The target was Immunity protein 10 of a polymorphic toxin system, from Pseudomonadota.

Target sequence, possibly a single domain: MMTYDLYGVECLNLVSAKAQIEALAGILFEERDSTYHGGVYYLYGDNSSEHFVLKNNIDPYDGEPVEQEFSDYPVLLYVNATGRSLELMEILKRKAGFSLLRHEVF

Starting nanobody, numbered sequentially along the chain: QVQLVESGGGSVQPGGSLRLSCVVSGYTLSVDRFGWFRQVPGKGLEWVSGIYRYTGNTYYADSVKGRFTISQDNAKNTVYLQMNSLKPEDTAMYYCAARAFDPGTGIYIYYWGKGTQVTVSS

In silico complex, binder last:
Amino acid sequence: MMTYDLYGVECLNLVSAKAQIEALAGILFEERDSTYHGGVYYLYGDNSSEHFVLKNNIDPYDGEPVEQEFSDYPVLLYVNATGRSLELMEILKRKAGFSLLRHEVF
Amino acid sequence: QVQLVESGGGSVQPGGSLRLSCVVSGYTLSVDRFGWFRQVPGKGLEWVSGIYRYTGNTYYADSVKGRFTISQDNAKNTVYLQMNSLKPEDTAMYYCAARAFDPGTGIYIYYWGKGTQVTVSS
């Protein structure tokens, strides 16, 4: 059972959020920049397994929020295809103060 | 695969009007926004207008607000840009775009048409 979670981050800029997630979740992000994928973002993992995407909530093409209904969150963390959703919720929500915005199980 | 084909470009005098059409095919439920962009040769791509597919909410660049109207017709799989009160500075190649969520990468990507030329001159 794989889970796709979206978190909103209010009090950290992108680089600070990156460092905090790396420390708490024990991962290392890689910086990516792609017009095809909407600009600069941080990636952990790949689409065949658990992967995290950390990015600003600004679409570089039109300046709108990437997630319109969550426009109050300047930074977004996508936690994709994870088998450890509950562990990450504890770490991210309670210890780091991230807001869980969307939770989908497949 | 999402495919977009624009039409309706042409030459008009300042103050005139044109309506651009963009026929969209192959799109899935993951497409959530359409937009119009324009480019003058040698210049960067400029965003013009967008529409949220599911809510119908529209938004515009300041330079076109009040003059241009984006719309969609789901029955015809078509996105429109009504351009009124055209100015010489509106001269550009106009591109239609669709934004889709890619579940393989977990991020949004854009699909682009090939463009239609609009020329506004006396």
């Amino acid at each position: 059972m794989m889970t796709y979670d979206l978190y909103g981050v209010e009090c950290l800029n992108l680089v600070s959020a990156k460092a905090q997630i790396e420390a708490l979740a024990g991962i290392l992000f890689e910086e990516r920049d792609s017009t095809y994928h909407g600009g600069v973002y941080y990636l952990y993992g790949d689409n065949s397994s658990e992967h995290f995407v950390l990015k600003n909530n600004i679409d570089p093409y039109d300046g709108e929020p990437v997630e319109q209904e969550f426009s109050d969150y300047p930074v977004l963390l996508y936690v994709n295809a994870t088998g450890r959703s509950l562990e990450l919720m504890e770490i991210l929500k309670r210890k780091a103060g991230f807001s869980l915005l969307r939770h989908e199980v497949f | 695969q999402v495919q977009l084909v624009e039409s309706g470009g042409g030459s008009v005098q300042p103050g005139g009007s044109l309506r651009l059409s963009c026929v969209v095919s192959g799109y899935t439920l993951s497409v959530d926004r359409f937009g119009w962009f324009r480019q003058v040769p040698g210049k960067g791509l400029e965003w013009v207008s967008g529409i949220y597919r599911y809510t119908g909410n529209t938004y515009y660049a300041d330079s076109v607000k009040g003059r241009f109207t984006i719309s969609q017709d789901n029955a015809k799989n078509t996105v429109y840009l009504q351009m009124n009160s055209l100015k010489p500075e509106d001269t550009a190649m106009y591109y239609c775009a669709a934004r889709a969520f890619d579940p393989g990468t977990g991020i949004y990507i854009y699909y682009w048409g090939k463009g239609t030329q609009v020329t506004v001159s006396s």

Every structure and binding outcome described here came from a prediction model, and none was measured.

The first step was Y52R+I107F. In the starting design, our initial reference, CDR2 residue Y52 hydrogen-bonded to target E64 and lay against Q68, while I107 in CDR3 grazed target H37. The variant's predicted affinity was far lower than the reference's. It had no reliable placement on the target, so neither swap could be singled out.

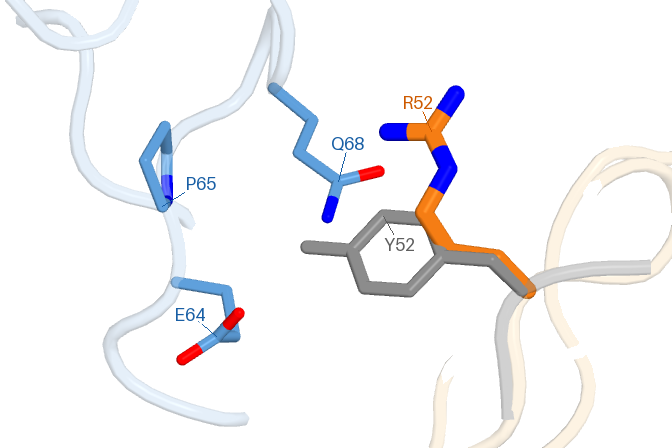
Y52R overlaid on the earlier pose near target E64, P65 and Q68, with the old side chain gray, the new one orange and target residues blue. The close-ups each come from a single predicted structure, whose polar contacts are dashed; only those that persist from model to model count as bonds in the text.

Next came Y59R+Y110L. The binder's Y59, in CDR2, hydrogen-bonded to target D62 and rested against D62 and E64. Its Y110, in CDR3, hydrogen-bonded to target D59 and leaned on D59 and Y61. The pair seemed to diminish predicted affinity sharply, and no convincing complex formed. Arginine might look suited to this acidic loop, but the tyrosines' flat rings probably supplied something charge could not.

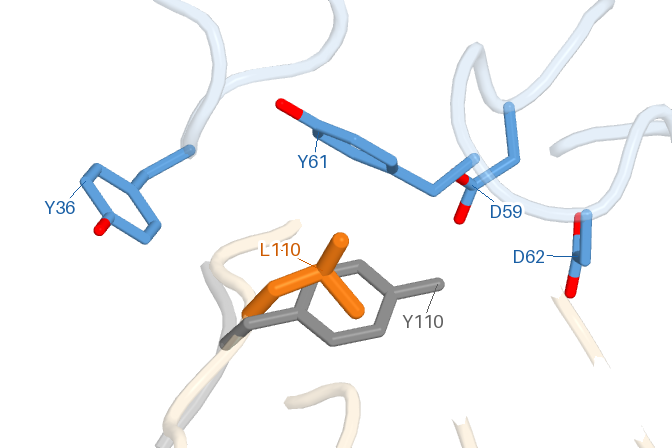
Y110L beside target Y36, D59, Y61 and D62.

I109H+Y110F changed CDR3 neighbors, I109 lying against target Y36 and Y110 bonded to target D59. With these in place, the binder was predicted to fall far short of the reference, with no dependable pose. Phenylalanine kept the ring but lacked the hydroxyl, so the bond to D59 may have mattered, though the histidine could also have been responsible.

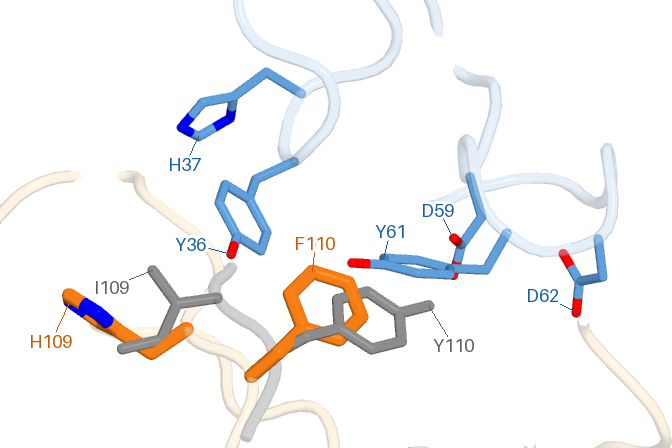
I109H and Y110F with target Y36, H37, D59, Y61 and D62.

Y52V+Y59E replaced the CDR2 tyrosines that bonded to target E64 and D62. Introducing them decreased predicted affinity. The binder settled in a different pose, with both new residues against target Y61. I suspect that losing the rings and bringing a carboxylate toward an acidic loop made the original arrangement unfavorable.

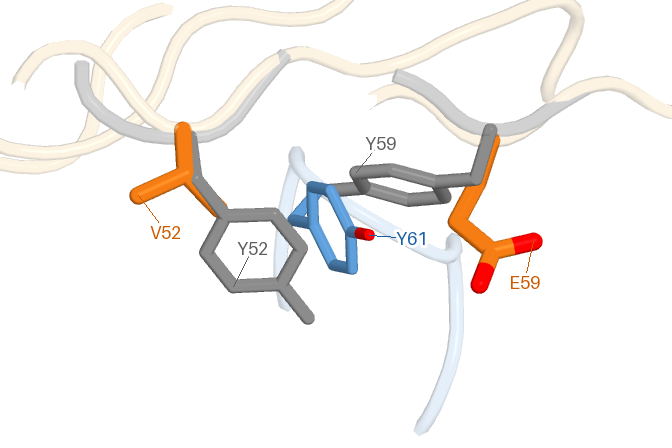
Y52V and Y59E near target Y61, with the old binder laid onto the new pose.

In R33M+Y59E+I107L, CDR1 gave up an arginine that formed salt bridges with target D59 and D62 and bonded to the P65 backbone. Binder Y59 had also engaged target D62, and I107 had brushed target H37. Honestly, the mutant looked like a big step backward in the prediction. It found no credible pose, plausibly because a positive charge had left and a negative one arrived beside the target's carboxylates.

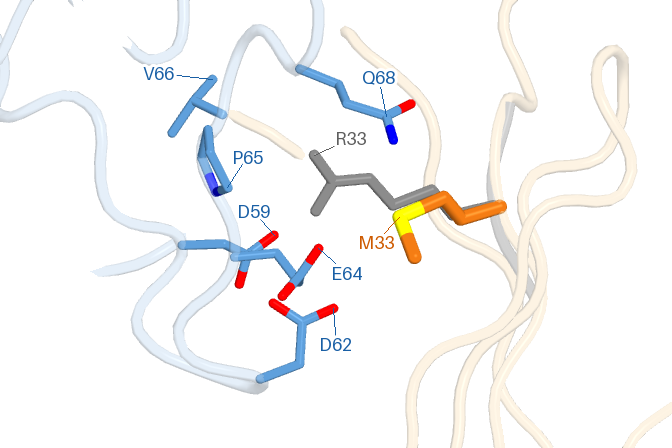
R33M overlaid on the earlier pose near target D59, D62, E64 and P65.

Y52L+Y110N took the tyrosines bonded to target E64 and D59, respectively. Computed affinity came out far below the reference's, and the binder could not be placed with confidence. Asparagine can donate a hydrogen bond, but it probably lacked the reach and surface of a ring, and leucine offered E64 no polar partner.

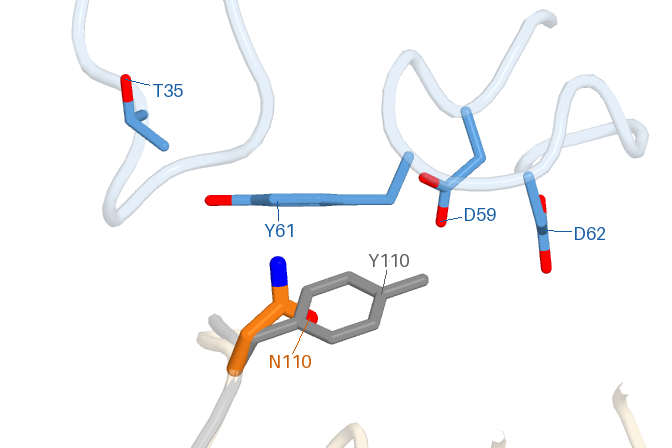
Y110N overlaid on the earlier pose near target D59, Y61 and D62.

F101W+T105E+Y110W lay entirely within CDR3. F101 had no lasting contact, T105 skimmed target H37, N47, H51 and N80, and Y110 held target D59 and Y61. The swaps seemed to enhance predicted affinity, and the variant became the reference. W101 reached target Y78, while E105 made only light contacts. W110 kept the hydrogen bond to D59 and extended its packing to D62, and the binder's framework L45 met target Y61. Tryptophan plausibly suited position 110 by combining a broad ring with a donor, though the credit could not be divided among the swaps.

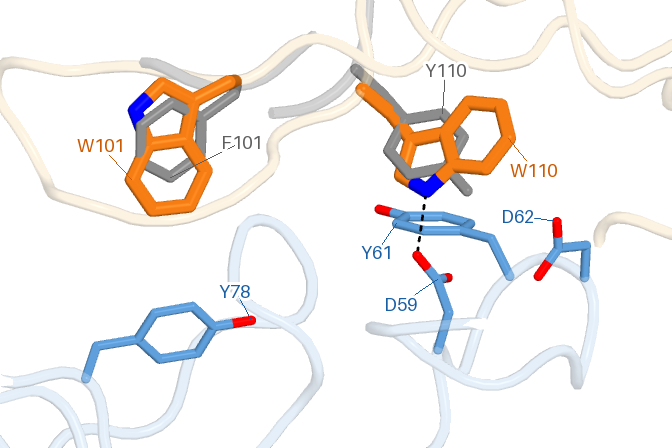
Y110W and F101W with target D59, Y61, D62 and Y78.

R33F+Y59L+I109Q altered the binder's arginine and tyrosine facing target D62, along with the isoleucine that had started out against target Y36. With these swaps, the modelled binder badly underperformed the new reference and had no trustworthy pose. Neither phenylalanine nor leucine could pair with a carboxylate, which may explain the loss.

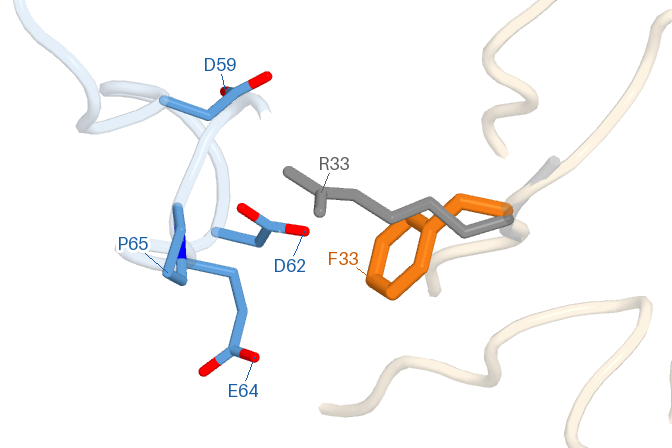
R33F overlaid on the earlier pose near target D59, D62, E64 and P65.

P103F+I107M returned to CDR3, where P103 made no regular contact and I107 now sat against target H37 and V53. Introducing the pair increased predicted affinity, and it was carried forward. F103 just reached target Y4, M107 added target Y41 to the existing contacts, and the backbone of binder E105 bonded to target H51. The longer, flexible methionine may have fitted better against the target's strands, although removing the proline could also have reshaped the loop.

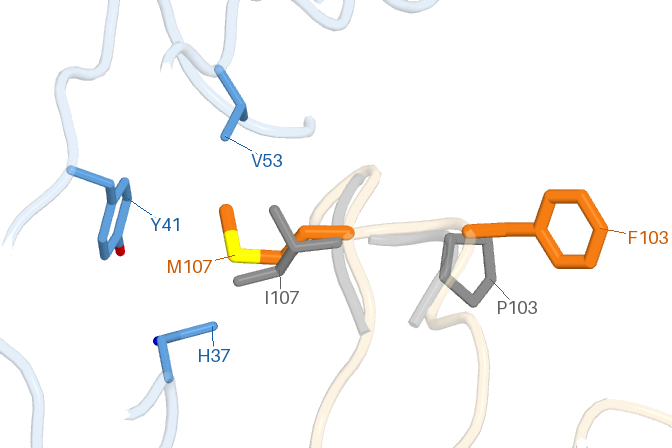
I107M and P103F, shown with target H37, Y41 and V53.

Y59F+I109L removed the hydroxyl from the binder's tyrosine bonded to target D62 and changed an isoleucine that by now only grazed target H37. The mutant looked like a wash in the prediction, and the reference stayed. F59 still rested against target D62 and E64, L109 lay against target Y36 and H37, and binder W110 gained a main-chain hydrogen bond with Y36. The ring at binder position 59 probably mattered more than its hydroxyl, unless the new contacts masked a loss.

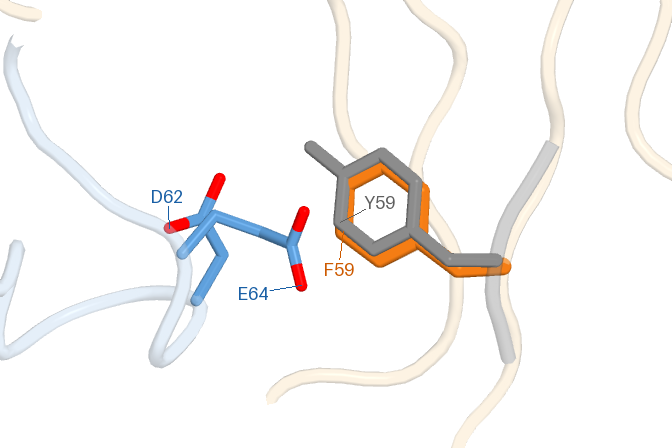
Y59F beside target D62 and E64.

R99H+Y108P changed CDR3 residues flanking target V66, with R99 bonded to its backbone and Y108 resting against it. Predicted affinity was higher than the reference's, and this variant took over. H99 and P108 both nestled against V66, and P108 also met target Y78. Binder W101 and F103 settled onto target Y4, and Y52 onto target E64. The salt bridge from binder R33 to target D59 disappeared, as did the bond from binder E105 to target H51. Proline may have stiffened CDR3 in a shape whose closer packing outweighed those losses.

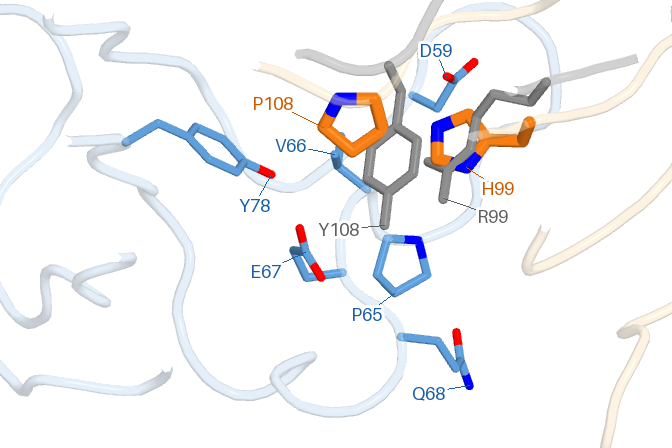
Y108P and R99H with target D59, V66, E67 and Y78.

R33G+H99Y+E105L followed. Binder R33 still held target D62 and the P65 backbone, H99 touched target V66, and E105 now hydrogen-bonded to target H37. The combination seemed to cut predicted affinity severely, leaving no reliable complex. Every variant lacking R33 had fared this way, which suggested that it was an anchor, though it was never changed alone.

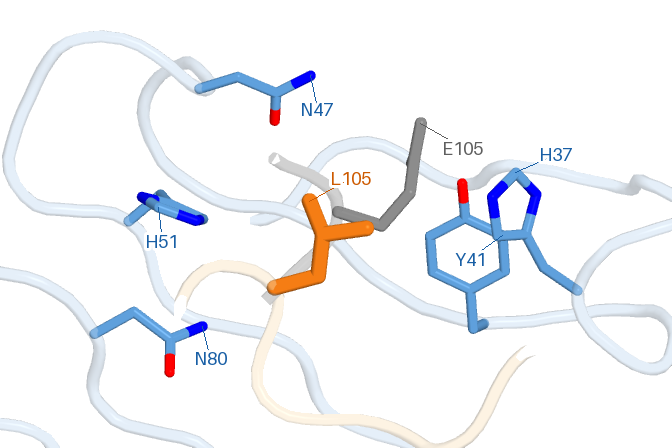
E105L overlaid on the earlier pose near target H37, Y41, N47, H51 and N80.

D32S+G106L altered a CDR1 aspartate that brushed target V66 and a CDR3 glycine whose backbone bonded to target N80. With both in place, the binder was predicted to trail the reference by a wide margin. S32 made no persistent contact, while L106 kept the backbone bond and reached target L43, N47 and H51. Other contacts appeared, including the salt bridge from binder R33 to target D59, but binder Y52 loosened its hold on target E64 and Q68, and E105 lost its bond to target H37. The contacts did not readily explain so large a drop; perhaps the loop needed glycine's backbone freedom.

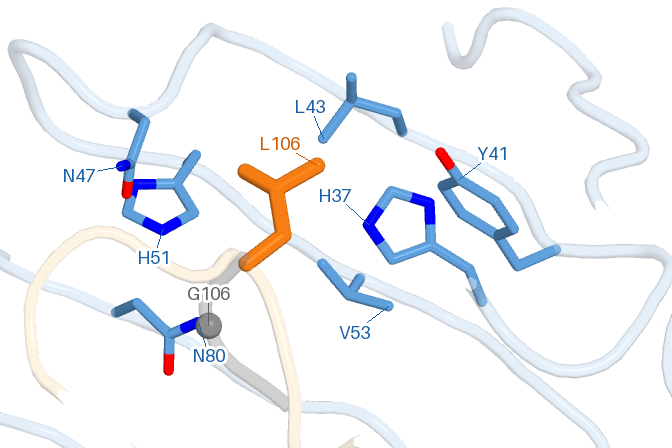
G106L among target H37, L43, N47, H51 and N80.

G106Y+I109L+W110M replaced the glycine bonded to target N80, the isoleucine skimming target Y36 and H37, and the tryptophan holding target D59, Y61 and D62. Introducing them greatly decreased predicted affinity, and no convincing pose emerged. I109L had been tolerated earlier alongside Y59F, so suspicion fell on the bulk at 106 and the missing ring and donor at 110.

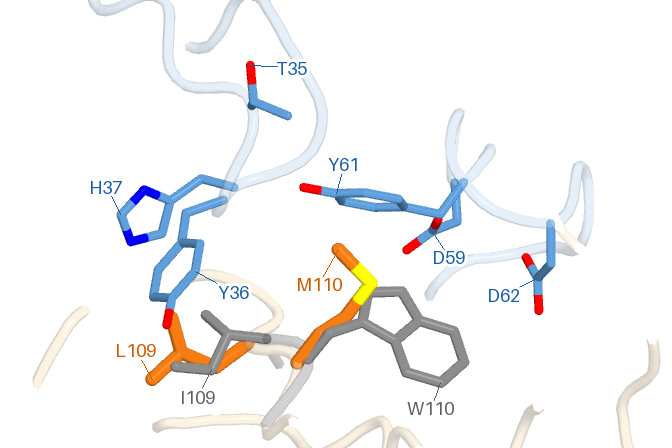
W110M and I109L overlaid on the earlier pose near target Y36, H37, D59, Y61 and D62.

In Y52R+F103W+G106P, the outgoing tyrosine bonded to and lay against target E64 and Q68, the phenylalanine touched target Y4 and F106, and the glycine bonded to target N80. The mutant looked like a major setback in the prediction, with no dependable placement. Proline has no backbone NH and restricts the chain, so it may have disturbed the loop at N80, but the other swaps clouded that reading.

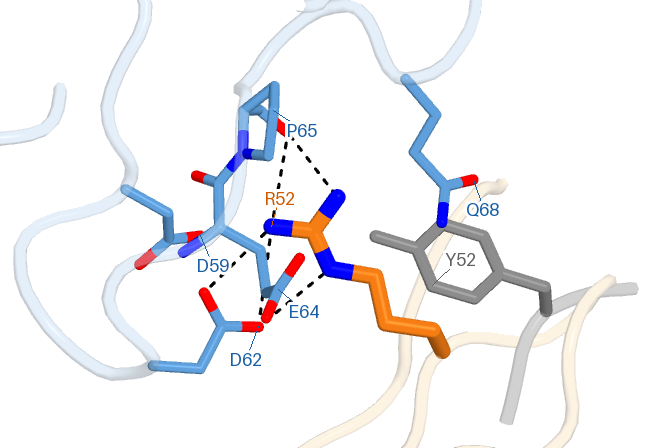
Y52R with target D59, D62, E64, P65 and Q68.

Y52R+G106I changed the same tyrosine, at target E64 and Q68, and the same glycine, at target N80, while keeping binder F103. Predicted affinity was again far below the reference's, without a credible pose. F103W was therefore not needed for such a collapse, and the likely causes were the lost ring at 52, a branched side chain at 106, or both.

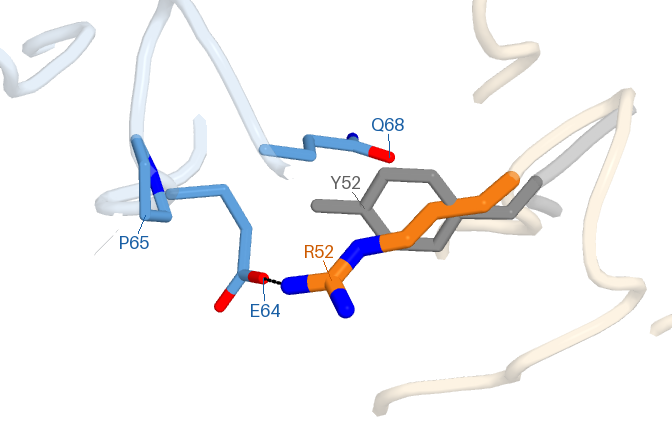
Y52R beside target E64, P65 and Q68.

The best design overall was the reference established by R99H+Y108P, which also carried F101W+T105E+Y110W and P103F+I107M. It had a confidently modelled interface and was predicted to bind far better than the start.

Its sequence was: QVQLVESGGGSVQPGGSLRLSCVVSGYTLSVDRFGWFRQVPGKGLEWVSGIYRYTGNTYYADSVKGRFTISQDNAKNTVYLQMNSLKPEDTAMYYCAAHAWDFGEGMPIWYWGKGTQVTVSS

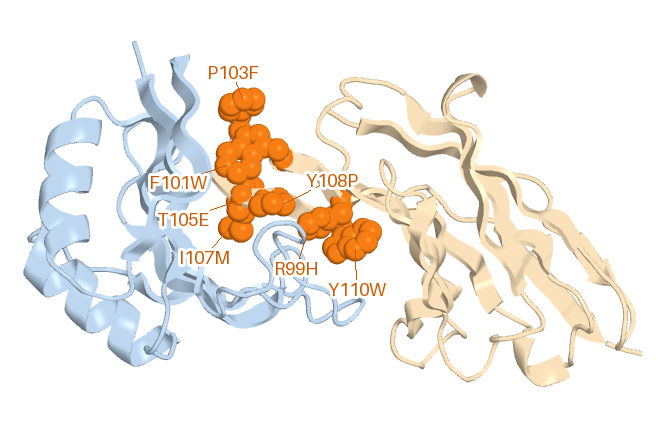
The final complex, with the target pale blue, the binder pale orange and side chains that differ from the start as orange spheres.

The predictions favored a binder that gripped the target's acidic loop from D59 to Q68 with a positive charge and several aromatic rings. That meant R33 for target D62, Y52 for target E64 and Q68, tyrosine or phenylalanine at binder position 59, and a ring with a donor at 110, tryptophan in the best design, for target D59. Framework F37, L45 and W112 surrounded target Y61, and W47 lay against target D62.

Across the neighboring surface, the predictions favored mostly hydrophobic packing from CDR3: W101 and F103 on target Y4, M107 among target H37, Y41, V53 and Y78, and H99 and P108 against target V66. Binder E105 and the backbone of G106 added hydrogen bonds to target H37 and N80. Because the swaps always came in groups, the warnings remained inferences, but the predictions argued against removing R33, giving up the rings at 52, 59 or 110, adding acid opposite the acidic loop, or putting anything bulky in place of G106.